The target is an Asp23/Gls24 family envelope stress response protein from Bacillota.

Target sequence: MAEYKQYITQIQENGSVMISEDVVATIVAHALSEVEGVGSLGIKPGVSIADFANKKNWGKGLKILIAEDNTLTIECGIMVCYGYSVVDVAKDVQAAVTASVESITGTKVESVSVNVCGIVHK

Starting nanobody sequence: DVQLVESGGGLVQPGGSLRLSCAASGFTFSYFNMGWFRQAPGKEREFIGAIYYDGRSTYYAVSEKGRFTISRDNSKNTLYLQMNSLRPEDTAVYYCAASAVPSLRKFTESFVDYWGQGTLVTVSS

Structure prediction before any mutation:
């Protein structure tokens, strides 16, 4: 059985640059961790940035699809801190993830879907 | 190609007002937090303030002292700085900045993704 890794492939004058899905996952995890009101990455409390971004934990809070045209579709789960607006936190996540991925990788993010999986107390 | 182009700078008398504009292109303006910095002659560039991507909240440096107001219009991809009660020490090159950093309190030079070229403001009699 073969495992396939997705890449953003950018053709440049001197060759190509390939940016792996693991890099994208790390950018997403970091962006999520910095949004005010995000209490936890993923579907339960206490998940570290490294664990959330690790591909063996995908399907528990992170999915990344890199299309053939290099556009990205991202699905991420969070738990929201009690006392914060769930809708506002989700919008802030969408903006932060989109801006971070686009600025670091230079690629278009087609969509960011945010699953609010629960509420945590600070 | 990302561009941030400031305009509205010029010569103004002490006590006067100016409104700076920053026209953005080449990136998704409405997803980036935006901010203003300035650099007076012979000094390091200093933070003035920043505004959330959707415009709902602002954060100002303590030294600003309430004379400056930051706003944005996402339909025009434009950031604004309204400066009132200007003093000679406000003389500086003013820079527009964009950042993906989610927290405005972390809007520092090291987290700026895109810089403008700057516009000169001179406050003098």
């Amino acid at each position: 059985m073969a495992e396939y890794k997705q890449y953003i492939t950018q053709i440049q004058e001197n060759g190509s640059v390939m940016i792996s899905e693991d890099v994208v996952a790390t950018i997403v995890a970091h962006a999520l961790s910095e949004v005010e009101g995000v209490g936890s990455l993923g579907i339960k409390p206490g998940v570290s940035i490294a664990d959330f971004a690790n591909k063996k934990n995908w399907g528990k809070g992170l999915k990344i699809l890199i299309a053939e045209d290099n556009t990205l579709t991202i699905e991420c789960g969070i738990m929201v801190c009690y006392g914060y607006s769930v809708v506002d936190v989700a919008k802030d996540v969408q903006a932060a993830v989109t801006a971070s991925v686009e600025s670091i990788t230079g690629t278009k993010v087609e969509s960011v879907s945010v699953n609010v999986c629960g509420i945590v107390h600070k | 190609d990302v561009q941030l182009v400031e305009s509205g700078g010029g010569l103004v008398q002490p006590g006067g007002s100016l409104r700076l504009s920053c026209a953005a292109s080449g990136f998704t303006f409405s997803y980036f937090n935006m901010g203003w910095f300035r650099q007076a002659p012979g000094k390091e560039r200093e933070f003035i303030g920043a505004i959330y991507y959707d415009g709902r909240s602002t954060y100002y440096a303590v030294s600003e002292k309430g004379r400056f107001t930051i706003s944005r219009d996402n339909s025009k991809n434009t950031l604004y700085l309204q400066m009132n009660s200007l003093r000679p020490e406000d003389t500086a090159v003013y820079y527009c900045a964009a950042s993906a950093v989610p927290s405005l309190r972390k809007f520092t030079e090291s987290f700026v993704d895109y810089w403008g070229q700057g516009t000169l403001v001179t406050v003098s009699s």

All structures and outcomes here were computed predictions, not laboratory measurements.

## Design 1: position 52

Y to K at position 52, in CDR2 (numbering each chain sequentially), gave a better predicted binder. The tyrosine had made no steady contact with the target, while the lysine just reached target D92. So light a contact explained little, though a positive charge plausibly suited this acidic spot, especially with binder D54 also close to it. This design became the parent.

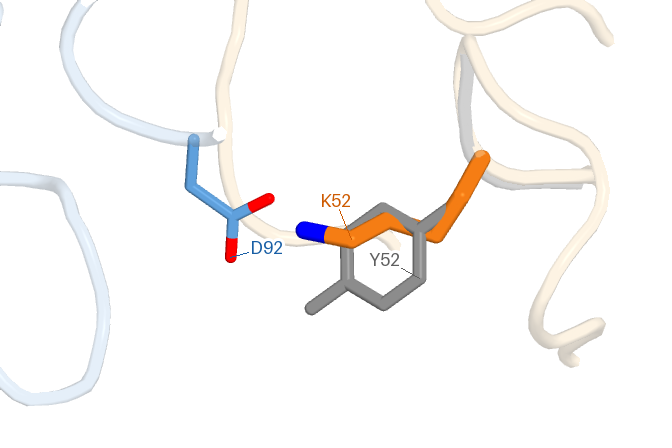
Y to K at position 52 beside target D92, with the old side chain in gray, the new one in orange and the target in blue. The close-ups each come from a single predicted structure, whose polar contacts are dashed; the discussion ignores those that don't recur across predictions.

## Design 2: positions 31 and 53

With Y to T at position 31 and Y to D at position 53, predicted binding worsened sharply. In the parent, Y31 of CDR1 rested on target A95 and T98. Y53 of CDR2 lay against target D92 and A95, hydrogen bonding to the D92 side chain and the backbone of K91 and D92. The variant could not be placed reliably, so its contacts were unknown. Losing both rings and bringing an acid toward target D92 could each have hurt. The parent was kept.

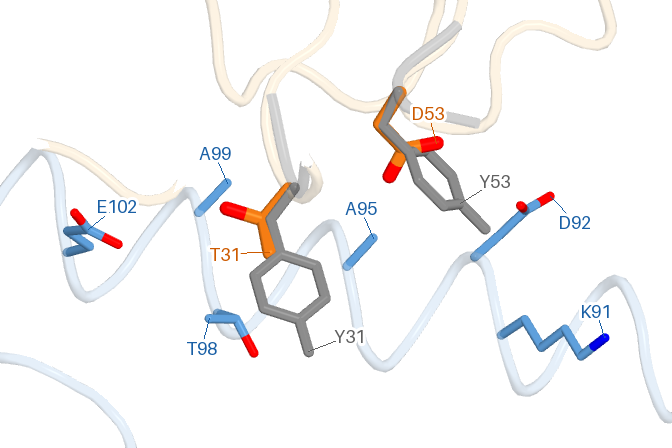
Y to T at position 31 and Y to D at position 53, overlaid on the parent's pose near target K91, D92, A95 and T98.

## Design 3: positions 31 and 53

With Y to M at position 31 and Y to V at position 53, the modelled grip was far looser than the parent's. Again, no trustworthy pose emerged. Hydrophobic character alone apparently could not replace the tyrosines' packing and hydrogen bonds around target D92, A95 and T98, though neither edit could be blamed separately. Both were dropped.

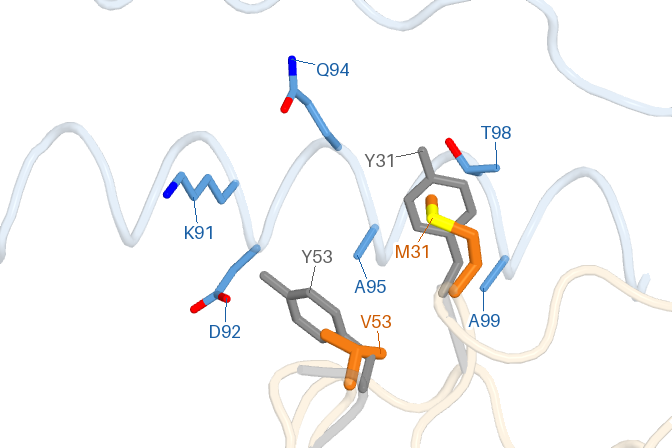
Y to M at position 31 and Y to V at position 53, overlaid on the parent's pose near target K91, D92, A95 and T98.

## Design 4: position 113

The binder bearing D to Y at position 113, in CDR3, was predicted to fall far short of the parent. The aspartate had sat against target S103, and the tyrosine touched both S103 and I104. Elsewhere, binder P102 lost its packing against target A96, as did binder Y114 against target S103. The larger ring may have unseated the loop, and the edit was not kept.

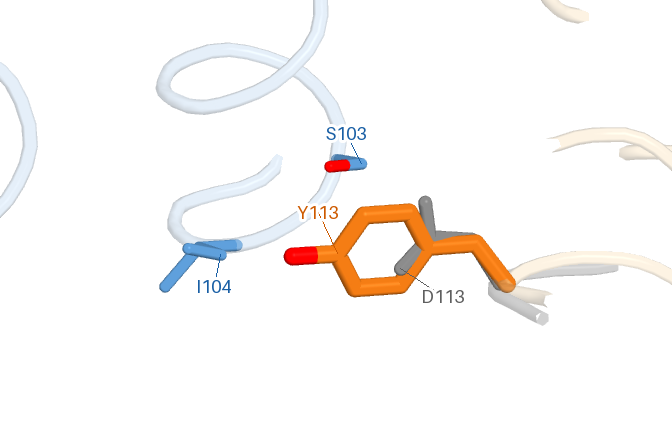
D to Y at position 113, with target S103 and I104.

## Design 5: position 31

Predicted binding after Y to F at position 31 was essentially unchanged. Phenylalanine covered target A95 and T98 as tyrosine had, suggesting that this helical patch used the ring and had little need of the hydroxyl. The parent retained Y31.

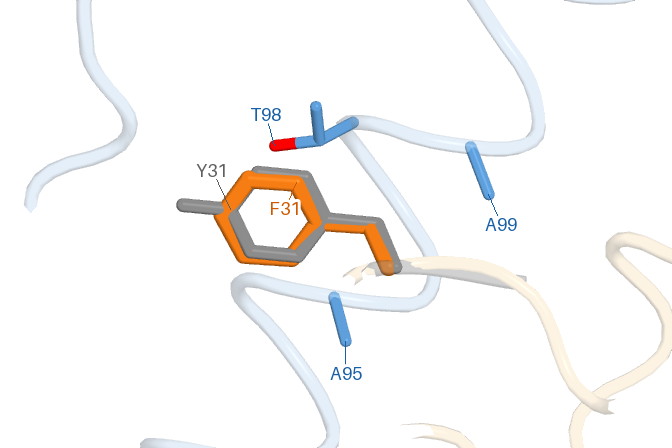
Y to F at position 31, with target A95, T98 and A99.

## Design 6: position 56

The variant with R to K at position 56, in CDR2, was predicted to bind about as well as the parent. Arginine had formed a salt bridge with target D92, whereas lysine found no lasting partner. That bridge seemed dispensable, at least while the position stayed positive. R56 was carried forward.

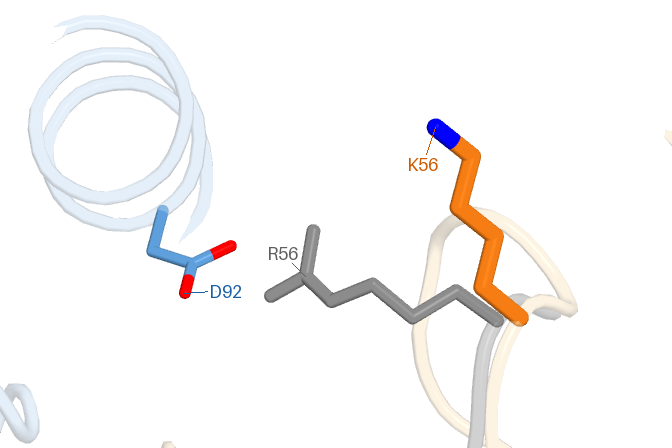
R to K at position 56, with target D92.

## Design 7: position 113

D to L at position 113 gave a much worse predicted binder. Leucine lay against target S103 just as aspartate had, so the contacts did not explain the drop. Together with design 4, it suggested that bulky, hydrophobic side chains were a poor fit here. D113 stayed.

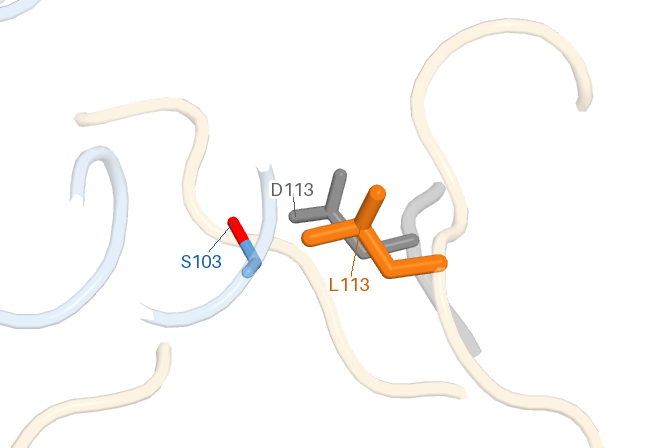
D to L at position 113, with target S103.

## Design 8: positions 32 and 114

With F to N at position 32 and Y to H at position 114, computed binding worsened greatly. F32 of CDR1 had covered target A99 and S103, and Y114 of CDR3 had also leaned on S103. The asparagine only grazed A99, and the histidine hardly reached S103. Such small target side chains probably needed large partners to fill the space above them, but each edit's share of the loss was unknown. Neither was kept.

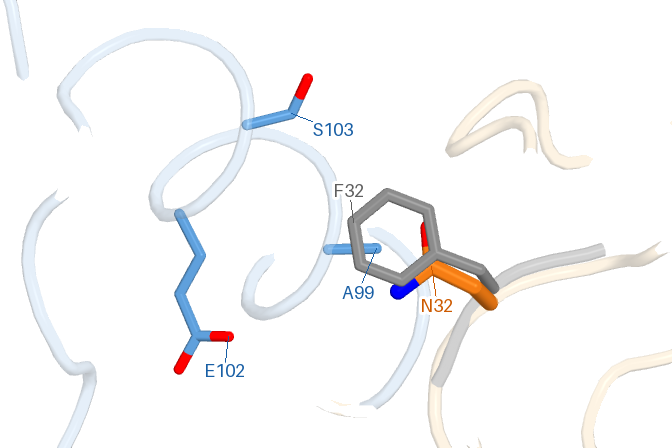
F to N at position 32, with target A99, E102 and S103.

## Design 9: position 27

With F to D at position 27, in CDR1, the predicted grip was looser than before. Phenylalanine had only brushed target E102 and K108, and aspartate made no steady contact. The ring may have supported the loop's shape, or the new acid may have been repelled by target E102. The parent kept F27.

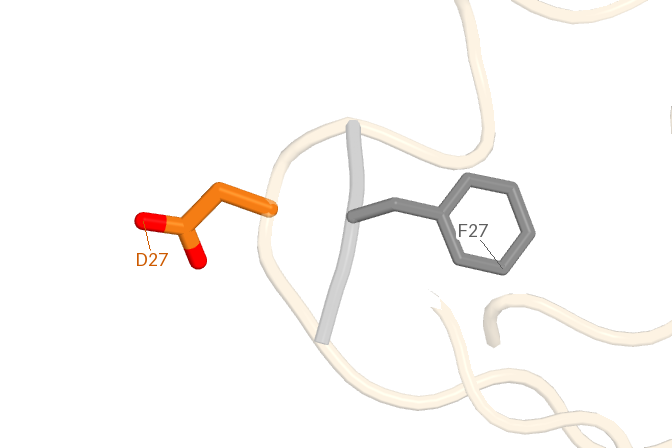
F to D at position 27, with the parent overlaid on the variant's pose and no target residue near enough to draw.

## Design 10: position 114

The binder bearing Y to L at position 114 greatly underperformed the parent in the predictions. Tyrosine had rested on target S103, while leucine held no contact with the target. This single edit showed that the position mattered by itself, perhaps through the ring's reach or its support of CDR3. Y114 was retained.

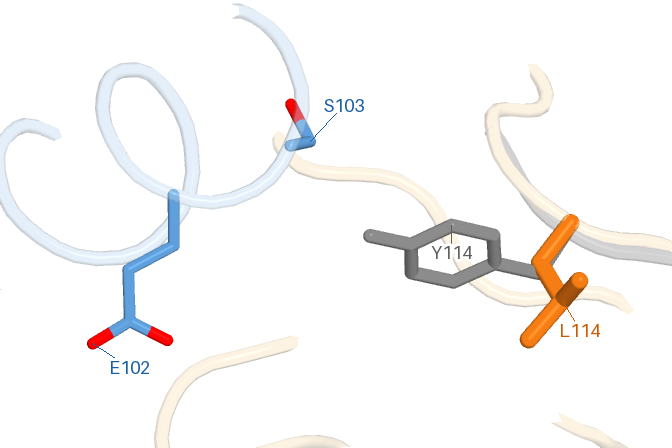
Y to L at position 114, with target E102 and S103.

## Design 11: positions 56 and 102

Predicted binding after R to H at position 56 and P to R at position 102 was much reduced. Histidine gave up the salt bridge to target D92. In CDR3, proline had fitted against target E34, V35 and A96; arginine kept E34 and A96 but lost V35, and the bridge from binder K106 to target E34 also disappeared. Design 6 had tolerated losing the D92 bridge, which cast suspicion on the proline edit, but it had preserved a positive charge that histidine would largely lack. Both edits were discarded.

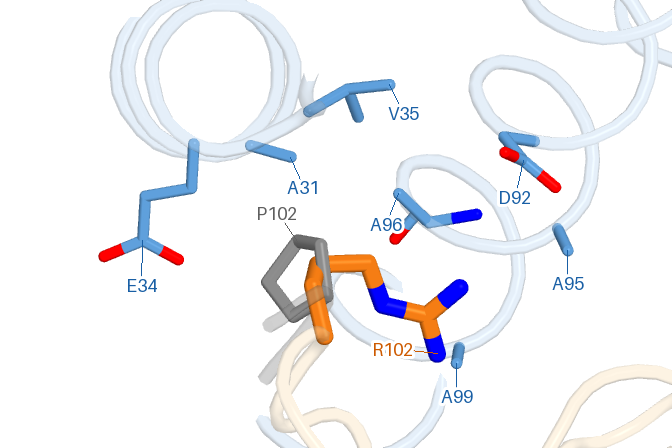
P to R at position 102, with target residues including E34, V35 and A96.

## Design 12: positions 28 and 53

The variant with T to S at position 28 and Y to H at position 53 was a better predicted binder than the parent. In CDR1, serine preserved threonine's side-chain and backbone hydrogen bonds to target E102. Histidine lost tyrosine's bonds to the target backbone, but still hydrogen bonded to D92 and lay against K91 and A95. Binder R56 also gained packing against target D88. The smaller ring may have let CDR2 settle more favorably, although neither edit was tested alone. Both entered the new parent.

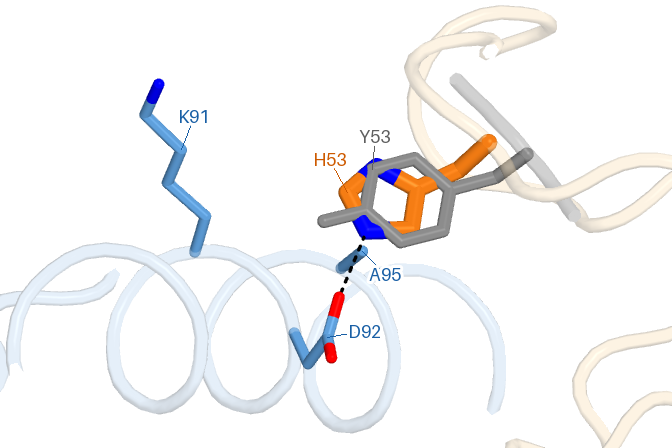
Y to H at position 53, with target K91, D92 and A95.

## Design 13: position 111

F to R at position 111, in CDR3, gave a better predicted binder. Phenylalanine had no stable target contact, whereas arginine formed a salt bridge with target E34. The close approach of like charges between binder D54 and target D92 also disappeared. A long, positive side chain likely suited this acidic edge of the site, and the design became the parent.

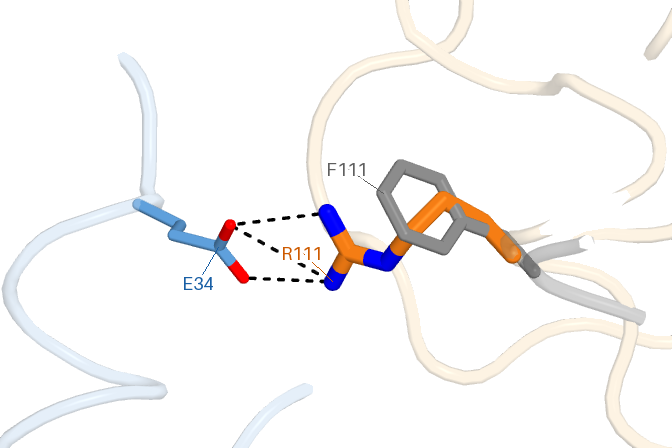
F to R at position 111, with target E34.

## Design 14: position 113

With D to S at position 113, predicted binding held about level. Serine barely met target S103, where aspartate had packed, but binder Y114 regained its contact there. Binder R105 lost a salt bridge to target E36, and binder D54 again approached target D92. Set against the tyrosine and leucine variants of an earlier parent, this suggested that being small and polar mattered more here than being charged. The parent was unchanged.

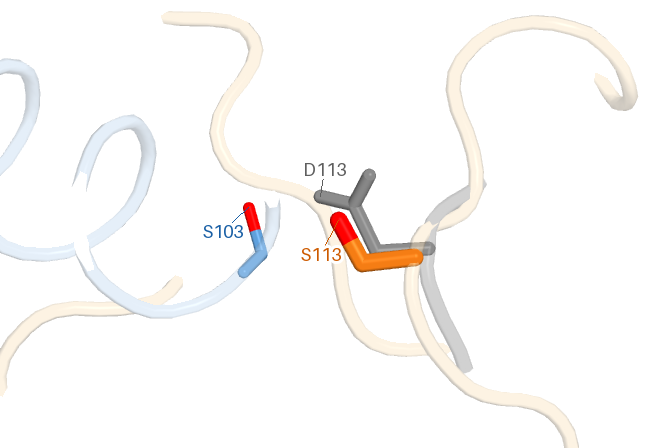
D to S at position 113, with target S103.

## Design 15: positions 52 and 111

Computed binding after K to H at position 52 and R to F at position 111 fell steeply. In the parent, K52 formed a salt bridge with target D92; histidine offered only a hydrogen bond. Phenylalanine gave up the bridge to target E34, although binder K106 picked it up. Bridges from binder R56 to target D88 and binder R105 to target E36 vanished, binder H53 left target K91, and binder D54 neared target D92. Removing positive charge from both loops probably weakened the wider network, consistent with designs 1 and 13. Neither edit was kept.

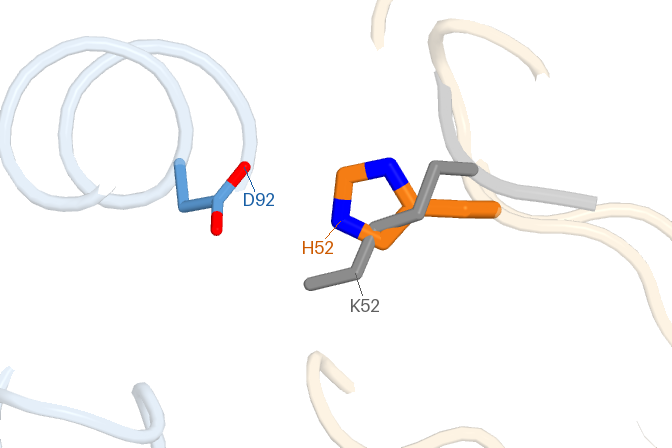
K to H at position 52, with target D92.

## The best design

Design 13 was the best overall, with a confidently modelled interface and far better predicted binding than the start. It carried T to S at position 28, Y to K at position 52, Y to H at position 53 and F to R at position 111.

Final sequence: DVQLVESGGGLVQPGGSLRLSCAASGFSFSYFNMGWFRQAPGKEREFIGAIKHDGRSTYYAVSEKGRFTISRDNSKNTLYLQMNSLRPEDTAVYYCAASAVPSLRKFTESRVDYWGQGTLVTVSS

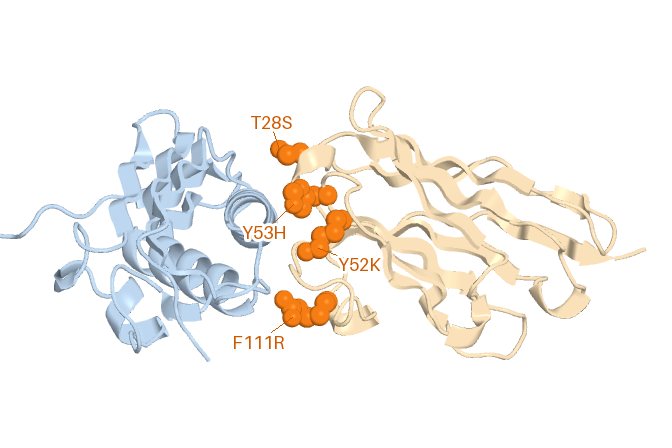
The final complex, with the target in pale blue, the binder in pale orange and side chains that differ from the start as orange spheres.

## What the target wanted

The predictions favored rings over the small helical residues in the middle of the site: Y or F at binder position 31 against target A95 and T98, and binder F32 against target A99 and S103. Binder A100 lay on target A99 and S100, and binder P102 on target E34, V35 and A96. A100 was never varied, however, and F32 and P102 were changed only alongside other edits.

Around this patch, the predictions favored positive side chains facing the target's acids: binder K52 and R56 toward D92, R56 also toward D88, R111 toward E34 and R105 toward E36. Hydrogen bonds came from a small hydroxyl side chain at binder position 28 to target E102, and from a polar ring at position 53 to target D92.

Position 113 was predicted to do best with a small, polar residue, and F27 and Y114 were worth keeping despite lacking firm contacts in the final model. The predictions disfavored bulky hydrophobic residues at 113, an acid at 27, leucine at 114, removing the rings at 31 and 53 together, and stripping the positive charges from 52 and 111.